Engineer: How does an antibody grip a helical surface where hydrophobic side chains lie among glutamines, acids and lysines? That is the problem at this site on a Myb-like domain-containing protein from Rhizophagus irregularis.

The target sequence is: MGKAKKTKGHPFSSHYDKIILENIKKLGNHKDRYLMISKLPGLYLKFTSKQIRQRYTNILDPALCHDPLGYDERMYIIQEIRLNNNVSWKKLTLKMNGQFSKLRSENKIKNFWTSTKKSLLSRRDIHPEASSLDILVEEALRYDFFKTD

The starting Fv, VH and VL, is: VH: EVQLQESGPSLVKPSQTLSLTCSVTGDSVTLNIWSWIRKFPGNKLEYMGYIFPSGSTNYHPSLKSRISITRDTSKNQYYLQLNSVTTEDTATYYCARDIGDYWGQGTSVTVSS VL: DIVLTQSPATLSVTPGDSVSLSCRASQSVDILLHWYQQKSHESPRLLIKYADELMSGIPSRFSGSGSGTDFTLSINSVETEDFGMYFCQQSNGGTMTFGGGTKLEIK

Predicted complex (target, then binder):
């Protein structure tokens, strides 16, 4: 069996996105839909089935809610990270989507946390009186800092 | 340690409003999701609704027209009001955190003339 | 509404037996399925959250599995303190619902 051809990080574009969307529509809930799409002439050897699944589920799915995270959603993320030692972004996203009856992408939740950490760390030296939310984020950061990627 | 304790009447007449209090210690009613759950005779459980940190609520659709969940942040308490009760509202009522990692002891409520 | 069907309704066993309790959802709940124990005159106790996450303080003889529509709570070597009611609950879609329960009783 020959060695598989190495696929470089080919950028997505509106052209490829259209092919993905059209074929998801045709294939519906077919269990192998992302693999089948990865073998289409327009996408073959440009994207893996995993890359196509990630593109669809994080960006292209028309059911995704792209609105800013609400206060209760932000509090939920912070509390889940603070109260749990080992947070899976996939599991947290599923918990969020069940709790709030919205389809949020995993990337939206990750990006919120990354941005929140950066914002808090830049404010530590400026404001001696932390808000209740800042205190919770600080506690959550203790657990996050001890995790390995 | 998080602790929850229900309080309120054990007997309510039909058509009246059932009002229960949950007193919370070891956590804040403004920082987590807080729930009301009831257990009917015959061991059937019903998740009635919950209140978010913002004060927004979510209610079981079958109860939406007659349920209200509120809180008093200064007392660290949250409340259940159930209007226009009938004998079918006879149950043990529990307060709980979120999906139920902490529960109160429960309070038995009978709706009877 | 998502309907959760628990089976069997009653399960009679001898201490030391290993058992499995079933919960089936009318539509997918992904991993958003939780298991509770309730003994007589006690409040429910969360055993397993999100299909397979064992709660702190729950004996390791309890385990959960499944995703989508079919879920199982397993008890390896039932002990006398394990007898009582077991409920599943789903938290998918904003409206939370419970199953009808399984009574685990001594044979």
């Amino acid at each position: 069996m020959g060695k598989a051809k190495k696929t470089k990080g080919h950028p997505f574009s509106s052209h490829y996105d259209k092919i993905i969307l059209e074929n998801i529509k045709k294939l519906g809930n077919h269990k192998d839909r992302y693999l089948m799409i990865s073998k289409l002439p327009g996408l073959y050897l440009k994207f893996t089935s995993k890359q196509i699944r990630q593109r669809y589920t994080n960006i292209l799915d028309p059911a995704l809610c792209h609105d800013p995270l609400g206060y209760d959603e932000r509090m939920y993320i912070i509390q889940e990270i603070r109260l749990n030692n080992n947070v899976s972004w996939k599991k947290l996203t599923l918990k969020m989507n069940g709790q709030f009856s919205k389809l949020r992408s995993e990337n939206k939740i990750k990006n919120f946390w990354t941005s929140t950490k950066k914002s808090l760390l830049s404010r530590r030296d400026i404001h001696p009186e932390a808000s209740s939310l800042d205190i919770l984020v600080e506690e959550a950061l203790r657990y996050d800092f001890f995790k390995t990627d | 340690e998080v602790q929850l304790q229900e309080s309120g009447p054990s007997l309510v007449k039909p058509s009246q409003t059932l009002s229960l209090t949950c007193s919370v210690t070891g956590d804040s009613v403004t920082l987590n999701i807080w729930s009301w759950i009831r257990k009917f005779p015959g061991n059937k459980l019903e998740y009635m609704g919950y209140i978010f940190p913002s004060g927004s609520t979510n209610y079981h659709p079958s109860l939406k027209s007659r349920i209200s969940i509120t809180r008093d942040t200064s007392k660290n308490q949250y409340y259940l009001q159930l209007n226009s009760v009938t004998t079918e509202d006879t149950a043990t009522y529990y307060c709980a955190r979120d999906i139920g990692d902490y529960w109160g002891q429960g309070t038995s409520v009978t709706v009877s003339s | 509404d998502i309907v959760l069907t628990q089976s069997p309704a009653t399960l009679s066993v001898t201490p030391g037996d290993s058992v499995s309790l079933s919960c089936r959802a009318s539509q997918s709940v992904d991993i958003l399925l939780h298991w509770y124990q309730q003994k007589s005159h006690e409040s429910p106790r969360l055993l397993i959250k999100y299909a397979d996450e064992l709660m702190s303080g729950i004996p390791s003889r309890f385990s959960g599995s499944g995703s989508g529509t079919d879920f199982t709570l397993s008890i390896n070597s039932v002990e006398t303190e394990d007898f009582g009611m077991y409920f599943c609950q789903q938290s998918n879609g904003g409206t939370m619902t419970f199953g009808g329960g399984t009574k685990l009783e001594i044979k």

Analyst: It has to cover the greasy patches while giving the polar groups partners. All structures and outcomes here are computed predictions, and none is a measurement. Numbering is sequential along each chain, and residues without a VH or VL label belong to the target.

Engineer: One mutant combines VH I33F, F52Q and P53N with VL I31Y. Originally, VH I33 rests against Y76 and Q99, VH F52 against D72 and F100, VH P53 against M75, and VL I31 against K91 and L94. How does it fare?

Analyst: It is far inferior to the start by the score, with no reliable pose. Enlarging two packing residues and making two others polar may spoil the fit, but the effects cannot be separated.

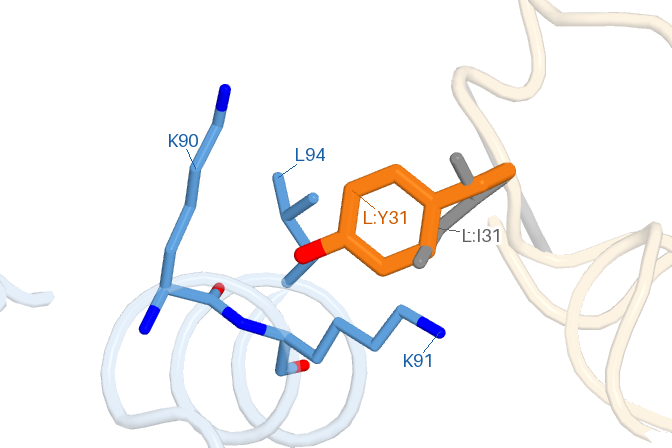
VL I31Y is overlaid on the earlier pose near K90, K91 and L94, with the old side chain gray, the new one orange and target residues blue. Here and below, any dashes link polar atoms that lie close in one sampled model; a bond that most other predictions lack is treated as absent in the text.

Engineer: What about VH F52L with VL L32K, N92T and G94N? VH F52 covers D72 and F100. In VL, L32 lies against L94 and K95, N92 grazes G98, and the G94 backbone hydrogen-bonds to S101.

Analyst: By the score, this is much inferior, and the model cannot settle on a placement. A lysine beside K95 could be repelled, though any of these mutations might contribute.

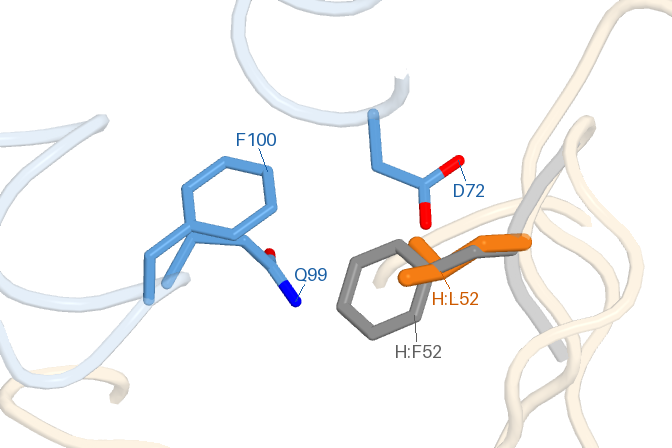
VH F52L is superimposed on the earlier pose beside D72, Q99 and F100.

Engineer: And VL I31T alone, in CDR-L1, where isoleucine meets K91 and L94?

Analyst: That mutant is far inferior by the score and has no dependable pose. Threonine keeps the branching but is smaller and polar, so it probably covers L94 and the hydrocarbon stem of K91 poorly. The tyrosine mutant is consistent with a need for a snug aliphatic residue here.

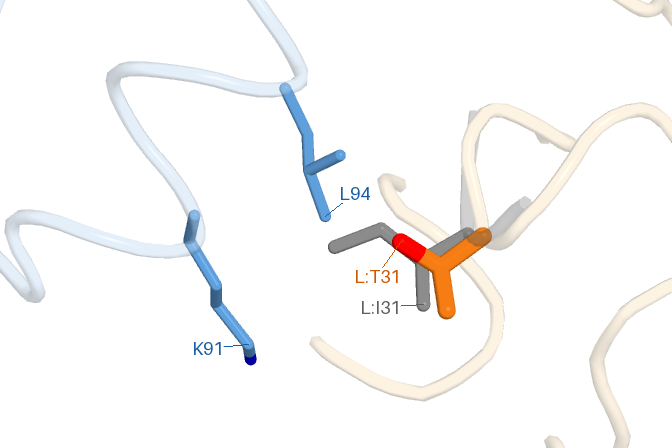
VL I31T is placed on the earlier pose next to K91 and L94.

Engineer: VH L31, in CDR-H1, touches L136 and bonds to Q79 through its backbone. What does VH L31S do?

Analyst: It is superior by the score and becomes the current lead. Serine keeps the backbone bond and gives up L136. The hydrogen bonds from VH N32 to Q79 and from VL G94 to S101 also disappear, so the contacts do not explain the gain.

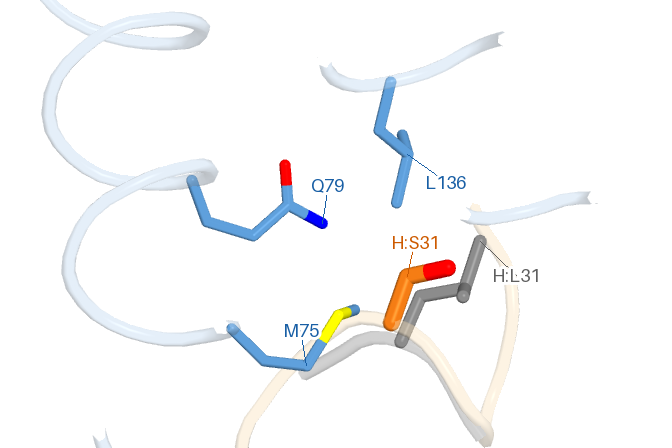
VH L31S is shown with M75, Q79 and L136.

Engineer: Onto that lead go VH Y50R, F52M, S54R and D98Q. VH Y50 hydrogen-bonds to Q99, VH F52 packs against D72 and F100, VH S54 bonds to D72, and VH D98 sits near the like-charged E80. What happens?

Analyst: The result is far inferior by the score, with no trustworthy pose. Any relief of repulsion near E80 may be outweighed by replacing closely fitted CDR-H2 residues with long, flexible ones.

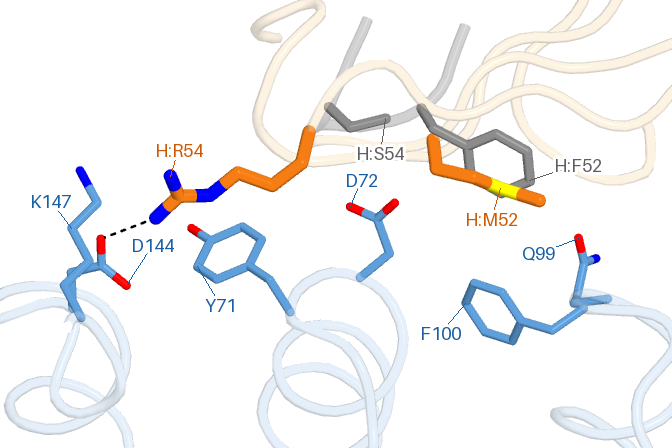
VH S54R and F52M are shown with Y71, D72, Q99, F100, D144 and K147.

Engineer: In CDR-L3, VL M96 only brushes Q99. How about VL M96Y?

Analyst: It is level with the current lead by the score, so it is not kept. Tyrosine packs against Q99 and hydrogen-bonds to it, but the loop loses the lead's backbone bonds from VL G93 to S101 and VL G94 to G98. The changes may cancel.

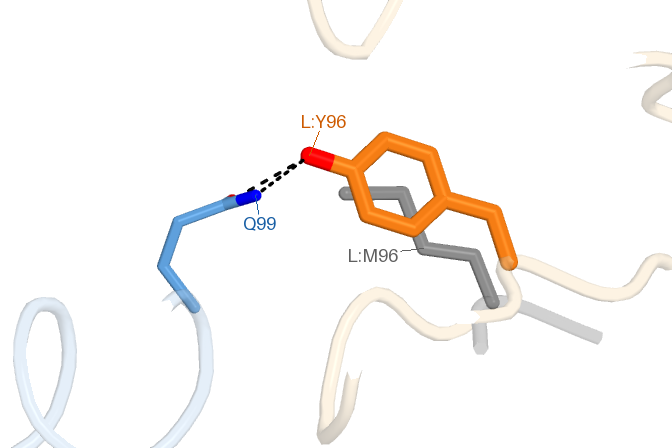
VL M96Y is shown beside Q99.

Engineer: VH F52Y adds a hydroxyl to the ring lying on D72 and F100. Does that matter?

Analyst: The score is about the same, and the lead stands. The ring keeps its packing and gains hydrogen bonds to the backbone and side chain of Q99. VH S54 now touches Y71, while VH R97 approaches the like-charged R82, which may offset the gains.

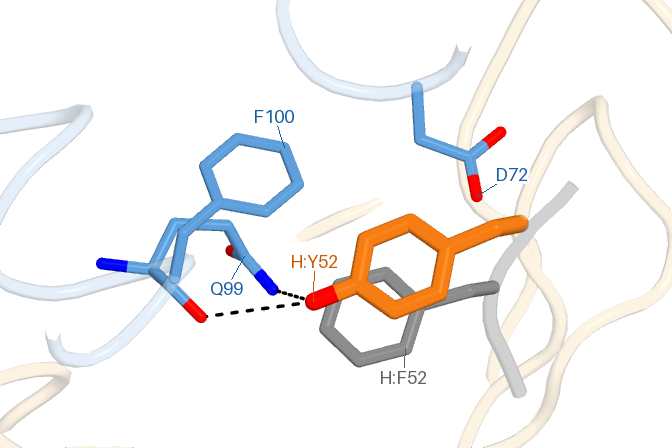
VH F52Y is shown among D72, Q99 and F100.

Engineer: Suppose VH F52Y and VL M96Y come together with VH N32Q and VL D30T. In the lead, VH F52 covers D72 and F100, VL M96 skims Q99, VH N32 rests on Q79, and VL D30 rests on L94.

Analyst: This combination is superior by the score, and all four mutations carry forward as the current lead. Both tyrosines hydrogen-bond to Q99, the longer VH Q32 bonds to Q79, and VL T30 has no stable contact. VH D98 no longer sits near E80, and VL K49 loses its bond to N84. Better pairing of the target's glutamines may help, but neither tyrosine helps alone, and no single mutation can take the credit.

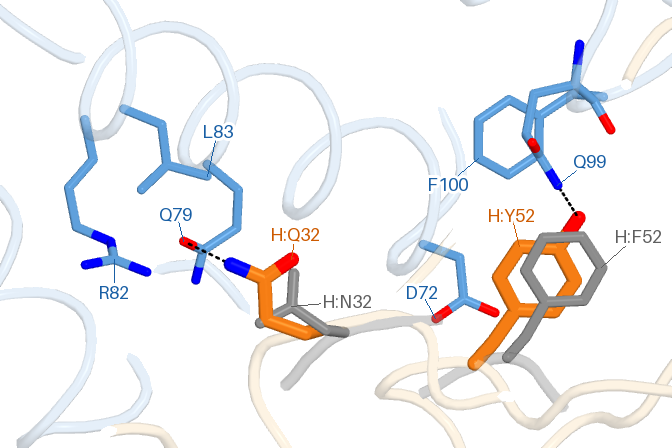
VH F52Y and N32Q are shown with D72, Q79, R82, L83, Q99 and F100.

Engineer: Consider VH S54D with VL S91H, G93A and Y96H. VH S54 touches Y71 and bonds to D72. In VL, S91 grazes G98 and Q99, the G93 backbone bonds to G98 and S101, and Y96 bonds to Q99.

Analyst: By the score it is greatly inferior. The Fv adopts a different pose, with VH D54 forming a salt bridge to K25 and a backbone bond to K26, while the mutated VL residues make no lasting contact. Repulsion from D72 could drive the move, as could the altered CDR-L3.

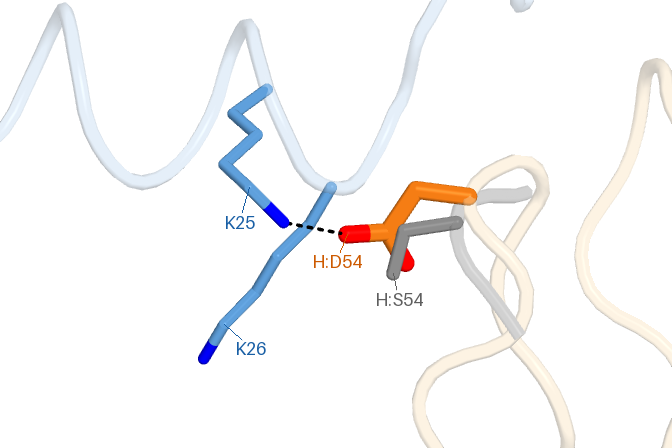
VH S54D is shown near K25 and K26, with the old binder overlaid on the new pose.

Engineer: What of VH Y52E and S56D with VL D52S and G94S? VH Y52 engages D72, Q99 and F100, and VH S56 skims D72. VL D52 forms a salt bridge with K91, and VL G94 lightly touches G98, Q99 and S101.

Analyst: The mutant is far inferior by the score, and no convincing pose emerges. It brings acids toward D72 while removing a ring and a salt bridge, all plausible costs.

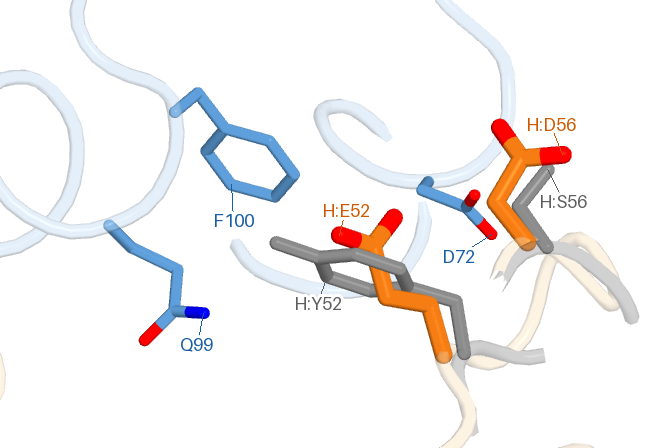
VH Y52E and S56D are overlaid on the earlier pose near D72, Q99 and F100.

Engineer: VL G93 bonds to G98 and S101 through its backbone. What does VL G93K give?

Analyst: It ties with the current lead by the score and is not adopted. The G98 bond persists and the S101 bond goes. Since the contact uses the backbone, there seems to be room for a flexible side chain.

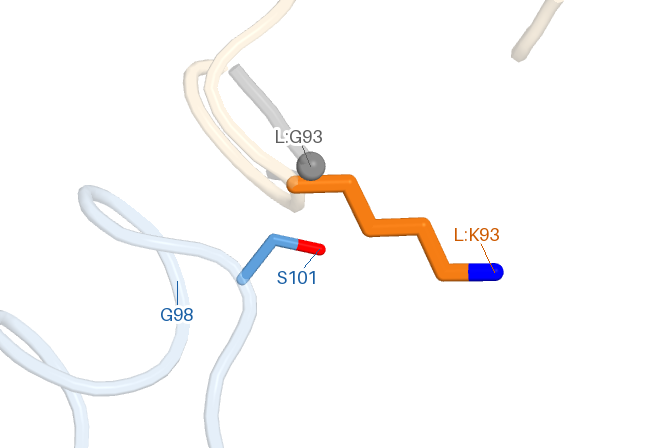
VL G93K is shown with G98 and S101.

Engineer: And VH D98N, in CDR-H3, where the aspartate now has no consistent target contact?

Analyst: The score is essentially unchanged, so the lead stays. Asparagine finds no steady partner either, although VL K49 regains its bond to N84. With the aspartate already clear of E80, there is probably little repulsion to remove.

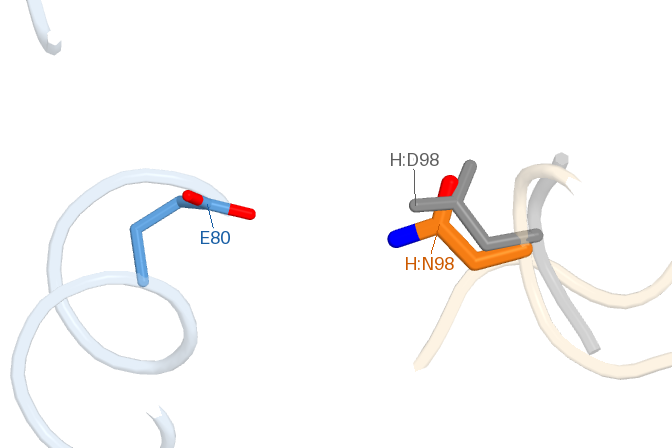
VH D98N is shown with E80.

Engineer: Take VH S31L, Q32G and D98N with VL G93K. VH S31 and Q32 both bond to Q79, VH D98 has no regular partner, and VL G93 bonds to G98 and S101.

Analyst: This is comparable by the score, and the lead remains. VH L31 packs against L141, VH G32 hardly reaches Q79, VH N98 stays unengaged, and VL K93 keeps both backbone bonds. The Q79 bonds therefore look dispensable here, perhaps because the leucine's packing compensates.

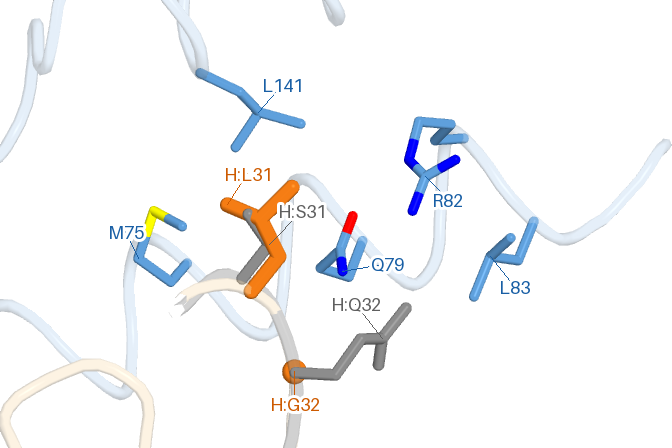
VH S31L and Q32G are shown with M75, Q79, R82, L83 and L141.

Engineer: How about VH Q32H with VL N92D, G93L and Y96Q? VH Q32 bonds to Q79. In VL, N92 brushes G98, G93 bonds to G98 and S101, and Y96 packs against and bonds to Q99.

Analyst: It is inferior by the score. VH H32 and VL L93 merely pack against Q79 and S101, respectively. VL D92 and Q96 have no stable contacts, and VL L32 leaves K95. Since losing the Q79 bond is tolerated elsewhere, the weakened CDR-L3 contacts are the likelier cause.

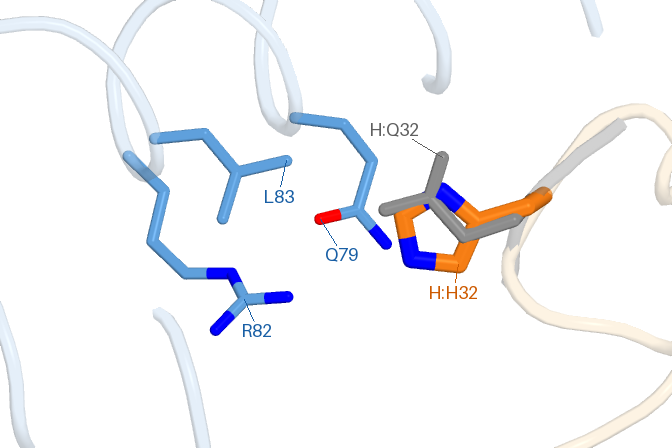
VH Q32H is shown with Q79, R82 and L83.

Engineer: Which design comes out best overall?

Analyst: The one carrying VH L31S, N32Q and F52Y with VL D30T and M96Y. It is far superior to the start by the score, though its predicted interface is only moderately confident.

Its sequence is: VH: EVQLQESGPSLVKPSQTLSLTCSVTGDSVTSQIWSWIRKFPGNKLEYMGYIYPSGSTNYHPSLKSRISITRDTSKNQYYLQLNSVTTEDTATYYCARDIGDYWGQGTSVTVSS VL: DIVLTQSPATLSVTPGDSVSLSCRASQSVTILLHWYQQKSHESPRLLIKYADELMSGIPSRFSGSGSGTDFTLSINSVETEDFGMYFCQQSNGGTYTFGGGTKLEIK

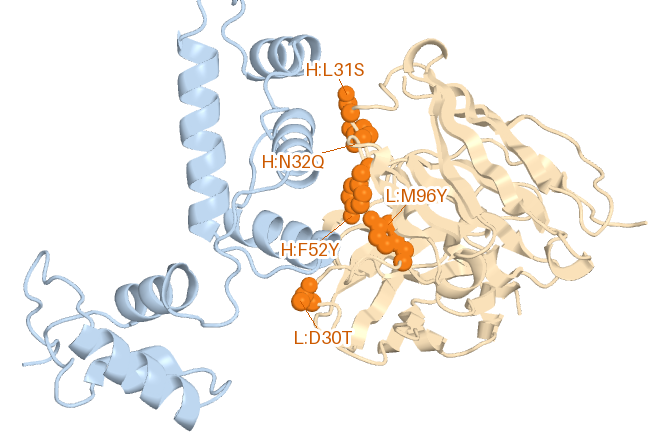
The final complex has the target in pale blue, the binder in pale orange and the side chains that differ from the start as orange spheres.

Engineer: So what does this target want from a binder?

Analyst: The predictions favor isoleucine at VL 31 against K91 and L94, the clearest single requirement. They favor an aromatic ring at VH 52 over D72 and F100, and tyrosines around Q99 at VH 50, VH 52 and VL 96, though the latter two help only within a larger combination.

The best model also retains hydrophobic packing from VH I33, VH P53 and VL L32, a small hydrogen-bonding residue at VH 54 for D72, and acids at VL 52 and 53 facing K91 and K95. None of these is tested alone. A CDR-L3 backbone bond to G98 persists in the tolerated VL 93 mutants, and VH 31, 32 and 98 allow some variation.

The main thing to avoid is shrinking VL I31 to a polar residue. On the weaker evidence of combined mutations, the predictions also disfavor removing the ring at VH 52, placing acids beside D72 and bringing a lysine toward K95.